Designing a minibinder against a DNA gyrase inhibitor

The target is a DNA gyrase inhibitor from Burkholderiaceae, possibly a single domain of the full protein. The site spans a helix, the loop following it, parts of nearby strands and a polar loop near the C-terminus.

Target sequence: MTMREVVIRYVEPIEVLSVDHVGPYMQISKAFDALFGWLAQHNLLAAEMRMIGIFFDDPDVVDENALRSKAGVSLPHPLQVAVTVSPPVSVAHVKGGEYAVLRHKGPYSDLPAAYEWLYGTWLVQSGREAADAPVLEEYLNSPKETAPADLVTEICLPLV

Starting design, a minibinder of 76 residues: MSKEALEAIAEIIRRHPRDPEKRKEKVREFLEEYGDPLELGRAFWIIDSAYSYALEENGEPPKSLVVDGIELVESA

The predicted pose of the binder on its target:
């Protein structure tokens, strides 16, 4: 049996260079592509930058074509770049605080089951409460060359 | 990450500009020989996306790409 593990971790506030995505969450890669193109044009690509999806809406409640997310990167330290953002890129701020972090290995199509377990089992048993803030996904390896079964995603649920 | 590793990834992408399956195959072969496949996988993601976006938007690949302040240039 694959065992799911959650670690509670304090996360410092993060500034994220981001591109907005409105539509099916599975199409967020279009926003990442635009973001990477913009970063390349501005000489801001870094091999250790973190790829973060920020998800604002519950897909069980909000129509698929109206779902809001952001494709983002967090640049590594010490980055001292005087950056003037321009469309399609803006700055998003990720709230600092405690997060429940679930590391998921597998296809992105299996993430809904991971969310169902996280909210329906882990959160209930933990006695903790989800904060009113967006959920984060950090993508630890590349969907462009990694077989779906080997993809690694950290789901980060903000806690009160 | 070393300049040599970044340049190797960029060269794979430049050699197969319109064949994503070939790029995937060649990068996987390279990653099997490298000690940190996650780090290289992220670098591939970044470089492949930047290259593909420029090719689609501008009709030509970028002549150079800067990663970690290191300019990755085309071979002459």
């Amino acid at each position: 049996m694959t065992m799911r593990e959650v670690v509670i971790r304090y996360v410092e506030p993060i500034e994220v260079l981001s591109v907005d995505h409105v539509g099916p969450y599975m199409q967020i890669s279009k926003a990442f592509d635009a973001l990477f193109g913009w970063l390349a044009q501005h000489n801001l690509l870094a091999a250790e930058m973190r790829m973060i999806g920020i998800f604002f809406d519950d897909p069980d409640v909000v129509d698929e074509n109206a779902l809001r997310s952001k494709a983002g990167v967090s640049l590594p330290h010490p980055l001292q770049v005087a950056v003037t953002v321009s469309p399609p890129v803006s700055v998003a701020h990720v709230k600092g605080g405690e997060y429940a972090v679930l590391r998921h290995k597998g296809p992105y199509s299996d993430l809904p089951a991971a969310y169902e377990w996280l909210y329906g089992t882990w959160l209930v048993q933990s006695g903790r409460e989800a904060a009113d803030a967006p959920v984060l996904e950090e993508y630890l390896n590349s969907p462009k060359e990694t077989a779906p079964a080997d993809l690694v995603t950290e789901i980060c649920l903000p806690l009160v | 990450m070393s300049k040599e590793a970044l340049e190797a990834i960029a060269e794979i992408i430049r050699r197969h500009p319109r064949d994503p399956e070939k790029r995937k195959e060649k990068v996987r072969e390279f990653l099997e020989e490298y000690g940190d496949p996650l780090e290289l996988g992220r670098a591939f993601w970044i470089i492949d996306s930047a290259y593909s976006y420029a090719l689609e938007e501008n009709g030509e690949p970028p002549k150079s790409l800067v990663v970690d302040g290191i300019e990755l240039v085309e071979s002459a």

The binder lays its third helix across the site, flanked by its second helix and first strand. All structures and binding effects described here are computed, not measured. Each mutant is made from the best design so far and compared with it, and only mutations that improve on it are kept.

1. A50E replaces a helix 3 alanine that only grazes target F36, A40 and L45. The mutant is a far poorer predicted binder and has no reliable bound model. A long, charged side chain probably fits badly against this hydrophobic patch.

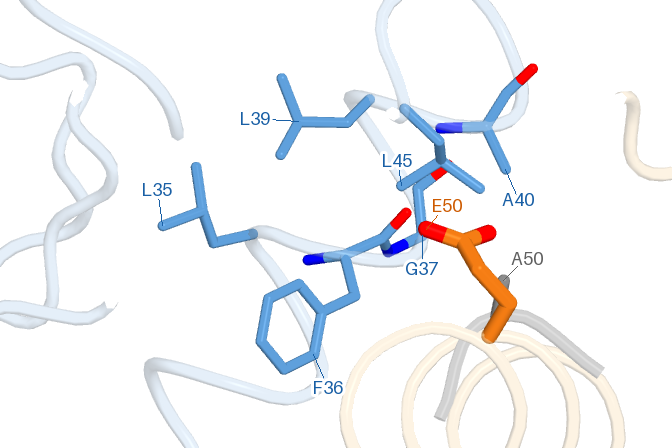
A50E overlaid on the earlier pose, with the old side chain gray, the new one orange and target residues, including F36, A40 and L45, blue. In every panel, a dashed line is a polar contact in that particular model; a bond that most other predictions lack is treated as absent in the text.

2. W45Q removes a helix 3 tryptophan that nestles among target F36, M51, Y139 and the loop from N141 to K144. This is predicted to impair binding severely, and the binder's placement becomes uncertain. Glutamine presumably cannot replace a broad ring that bridges hydrophobic side chains and the loop.

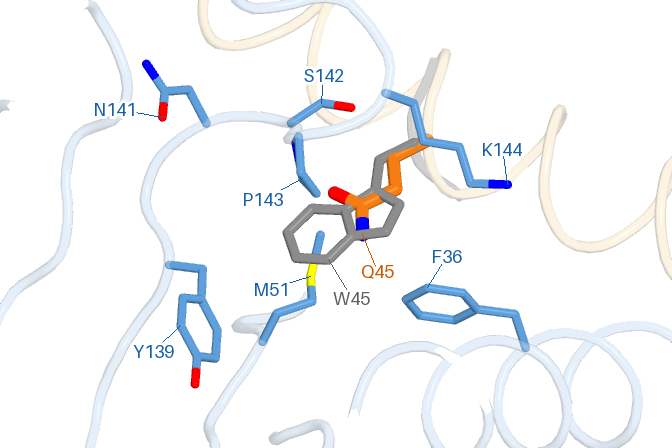
W45Q overlaid on the earlier pose, among target F36, M51, Y139 and N141 to K144.

3. R42W alters a helix 3 arginine lying against target M51. The mutant is inferior by the score. No dependable pose emerges, but a bulky, rigid ring may be harder to accommodate here than the flexible arginine chain.

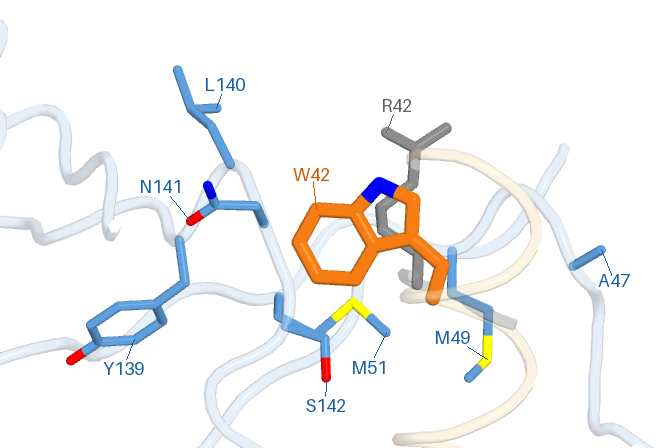
R42W beside target M49, M51 and Y139 to S142.

4. F44L shrinks a helix 3 side chain that rests on target K144 and E145. Predicted binding is impaired, and the complex cannot be modelled with confidence. The flat ring may cover the aliphatic stems of these charged residues better than branched leucine does.

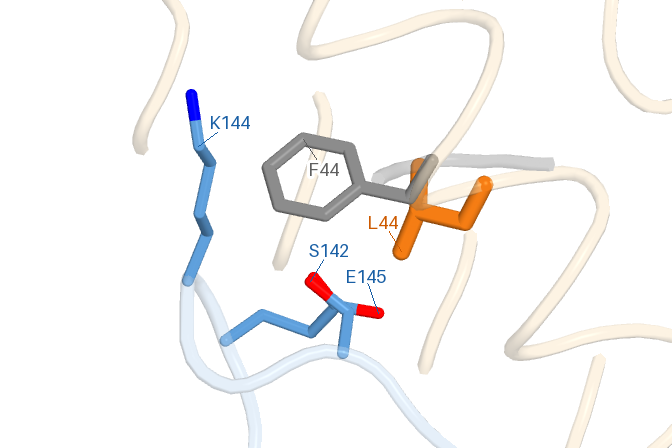
F44L with target S142, K144 and E145.

5. W45N puts asparagine in place of the tryptophan between target F36, M51, Y139 and the polar loop. The result is a much poorer predicted binder with no trustworthy pose. Together with W45Q, this suggests that the pocket needs a large nonpolar surface, which neither amide supplies.

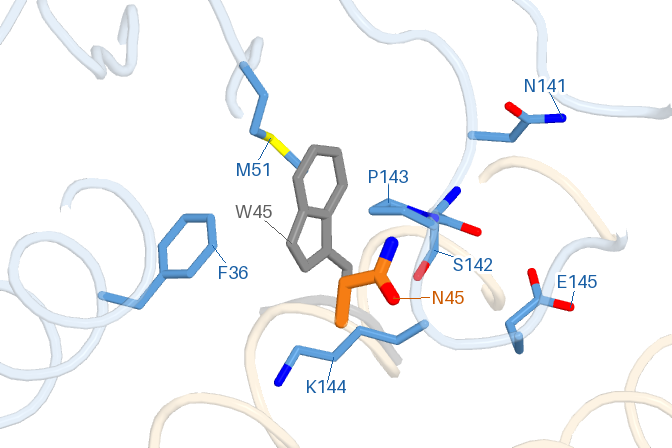
W45N overlaid on the earlier pose, near target F36, M51 and N141 to E145.

6. S49G removes the side chain of a helix 3 serine touching target F36. The mutation is predicted to improve binding and is carried forward. Glycine only brushes target D33 and F36, but binder A50 now packs against F36, the binder G41 backbone hydrogen-bonds to target S142, and binder R42 bonds to the backbone of target M49. Binder M1 loses its contact with target A47. The extra room may let the whole helix settle more snugly.

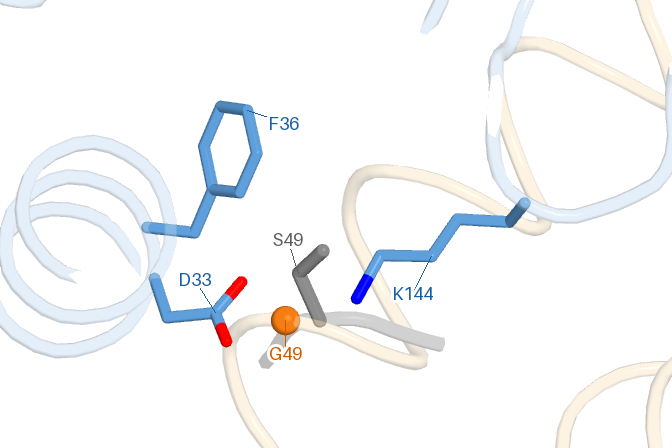
S49G facing target D33, F36 and K144.

7. L38E introduces a charge in helix 3 where leucine meets target N141. Predicted binding is essentially unchanged, so leucine stays. Glutamate makes only a glancing contact with target L140, which suggests that the lost packing contributes little.

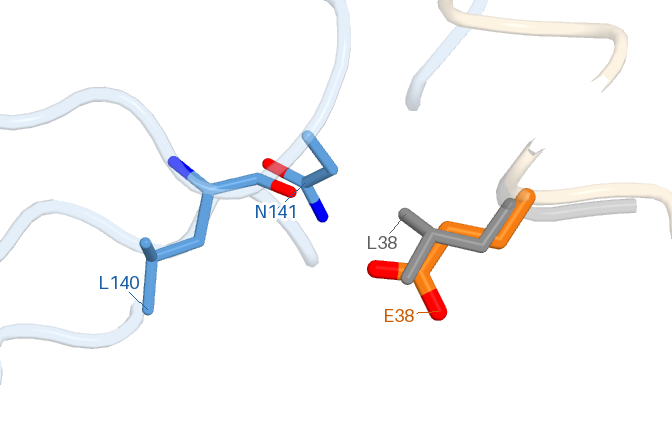
L38E next to target L140 and N141.

8. V67F enlarges a strand 1 valine that, in the best design so far, leans on target L45. The mutant is far superior by the score, and V67F is kept alongside S49G. The ring spreads over target L45, A46 and A47, probably burying more of this hydrophobic loop. Binder I46 and D68 also gain packing with target M51 and A47, respectively. Binder D48 loses packing with target K144, while binder E39 no longer lies close to target E48, which may ease charge repulsion.

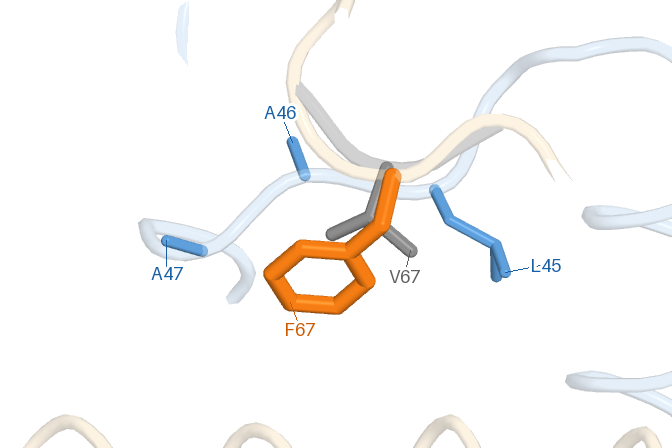
V67F alongside target L45, A46 and A47.

9. G49S restores serine in helix 3, where glycine lightly contacts target D33, F36 and K144. The reversion is predicted to impair binding. Serine packs against target D33 and F36 and even hydrogen-bonds to D33, yet that apparently does not repay the space it occupies. Glycine is thus favored with either valine or phenylalanine at binder position 67.

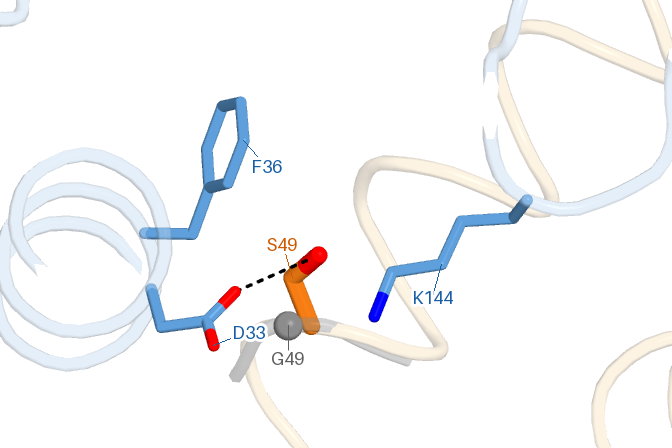
G49S opposite target D33, F36 and K144.

10. R42L replaces the helix 3 arginine that touches target M51 and bonds to the backbone of target M49. By the score, the two designs are about equal, and arginine remains. Leucine gives up the hydrogen bond but packs against target M51, N141 and S142, while binder W45 reaches target F32. The new packing may offset the lost bond, and the contrast with R42W points to a limit on bulk rather than a need for charge.

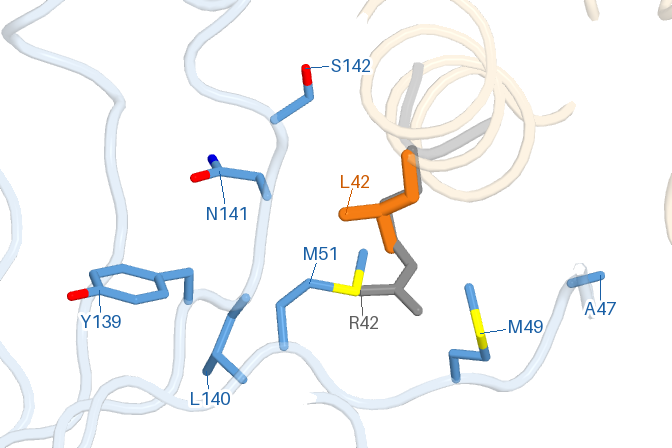
R42L among target M49, M51, N141 and S142.

11. G41V adds a branched side chain to a helix 3 glycine whose backbone hydrogen-bonds to target S142. Predicted binding is greatly impaired. Valine contacts target S142 and E145, and binder W45 gains target F32, but the backbone bond disappears. The side chain probably obstructs the close approach of helix and loop.

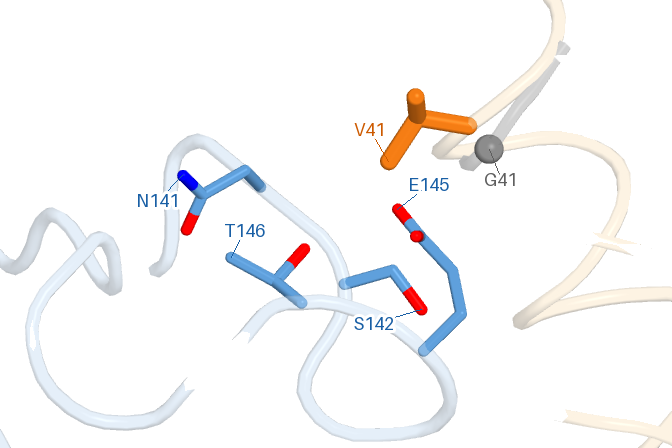
G41V beside target N141, S142, E145 and T146.

12. L38F puts a ring in place of the helix 3 leucine on target N141. The mutant is a comparable predicted binder and is not kept. Phenylalanine covers target L140 and N141, and binder R42 gains a hydrogen bond to the L140 backbone. Since glutamate is also neutral, this position seems tolerant.

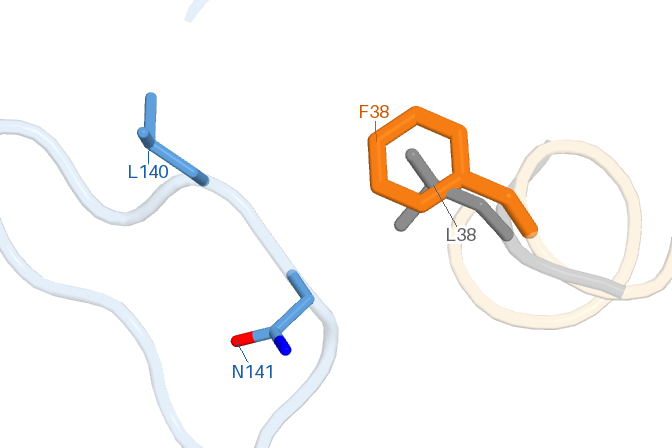
L38F with target L140 and N141.

13. L65F enlarges a strand 1 leucine seated against target A40 and L45. The mutant is far inferior by the score, and its bound position is unclear. Phenylalanine is hydrophobic too, so size or shape is the likely problem.

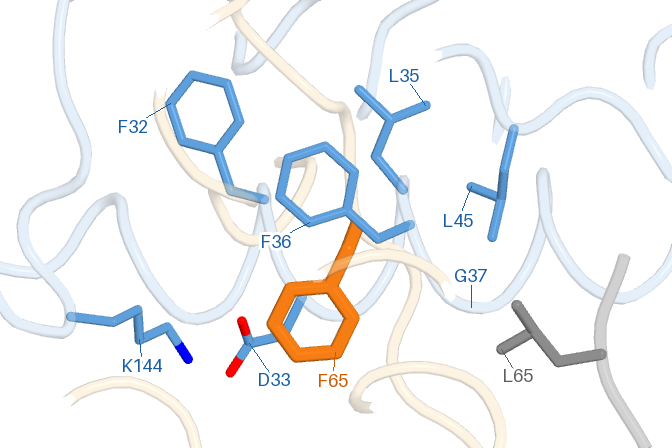
L65F overlaid on the earlier pose, with target F32, F36, G37 and L45.

14. Y53L shortens a helix 3 side chain lying over target D33, A34 and G37. This gives a poorer predicted binder. Leucine retains the contacts with A34 and G37 but loses D33, suggesting that tyrosine's reach and flat face better suit this stretch of target helix.

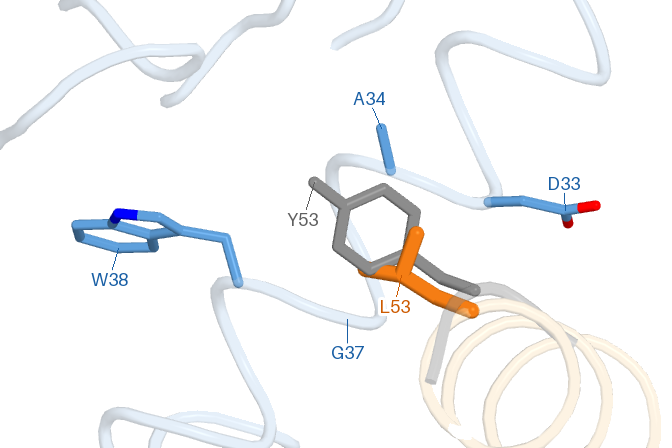
Y53L near target D33, A34, G37 and W38.

15. L65D swaps the strand 1 leucine on target A40 and L45 for aspartate. The mutation is predicted to impair binding sharply, leaving no convincing pose. A carboxylate is probably costly to bury here. With L65F, this implies that the position needs both nonpolar character and moderate size.

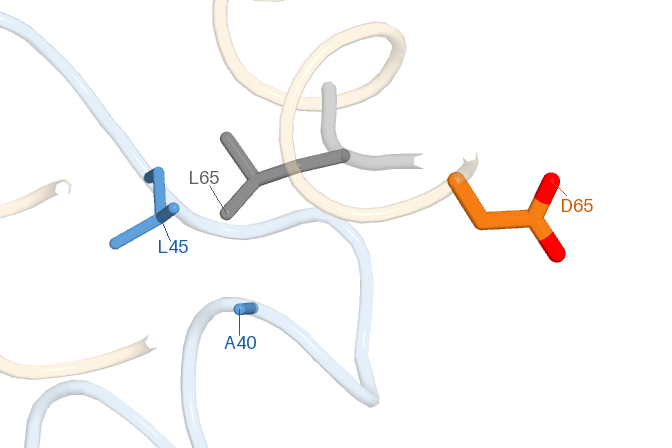
L65D facing target A40 and L45.

16. E39F replaces a helix 3 glutamate that scarcely reaches target A47. By the score, the mutant is inferior. The ring does pack against A47, so the contacts do not explain the result.

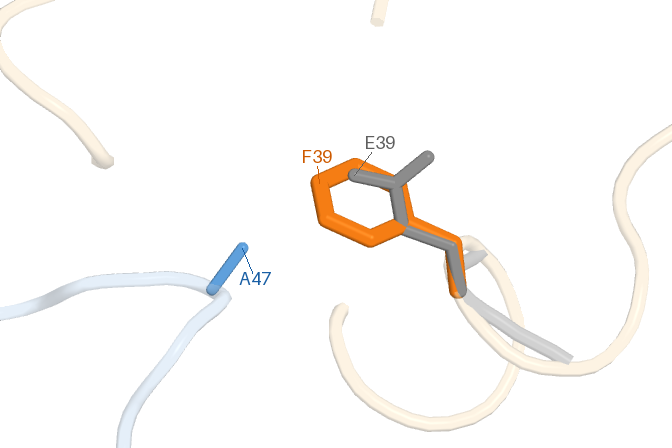
E39F next to target A47.

17. S52F places a ring where a helix 3 serine skims target D33. The mutant is a poorer predicted binder. Phenylalanine presses against D33, while the backbone hydrogen bond from binder G41 to target S142 is lost. Added bulk may shift the helix enough to disturb a contact three turns away.

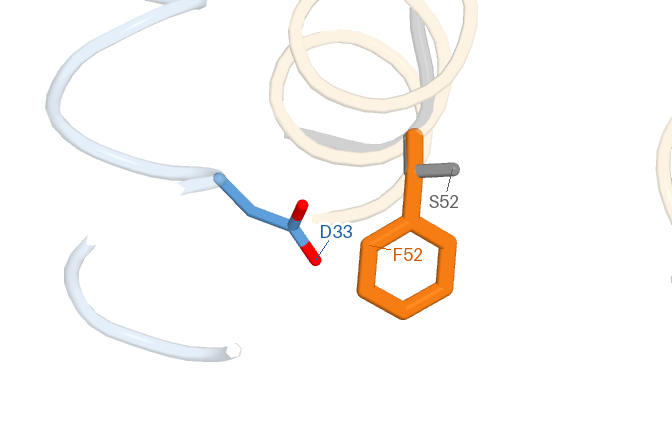
S52F beside target D33.

The best design overall carries S49G and V67F. It is a far better predicted binder than the starting design, and its interface is modelled with confidence.

Final sequence: MSKEALEAIAEIIRRHPRDPEKRKEKVREFLEEYGDPLELGRAFWIIDGAYSYALEENGEPPKSLVFDGIELVESA

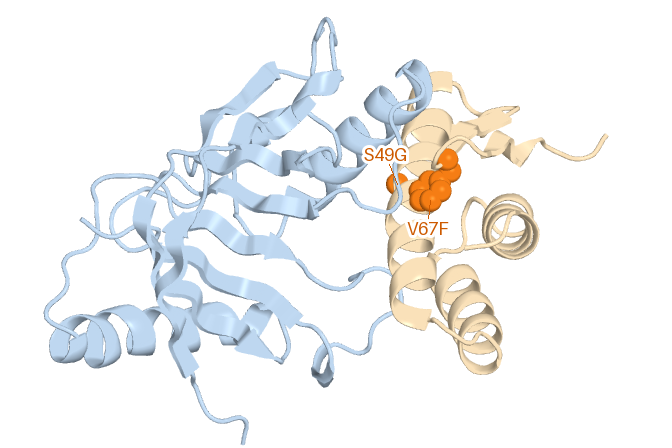
The final complex, with the target pale blue, the binder pale orange and the changes S49G and V67F marked by orange spheres.

For this target, the predictions favor a closely seated helix with aromatic anchors. Binder W45 fills the pocket between target F36, M51, Y139 and the polar loop, where smaller amides fare badly. Binder F44, on target K144 and E145, and binder Y53, on the target helix, each do better than leucine. Glycine is favored at binder positions 41 and 49 and alanine at 50, apparently because space is tight.

Along the binder's strand, the predictions favor leucine at 65 and phenylalanine at 67, covering the hydrophobic surface around target L45. Other modelled contacts remain untested by mutation: binder I46 against target F36, L45, M49 and M51, binder D48 in a salt bridge with target K144, binder D68 hydrogen-bonded to the backbones of target L45 and A47, and binder helix 2 around target E145.

Binder position 38 tolerates charge or a ring, and position 42 accepts arginine or leucine. The predictions argue against acidic residues at binder positions 50 and 65, and against the larger aromatic residues tried at 39, 42, 52 and 65. An added contact is not enough to improve predicted binding, especially if it comes at the cost of the helix's close fit.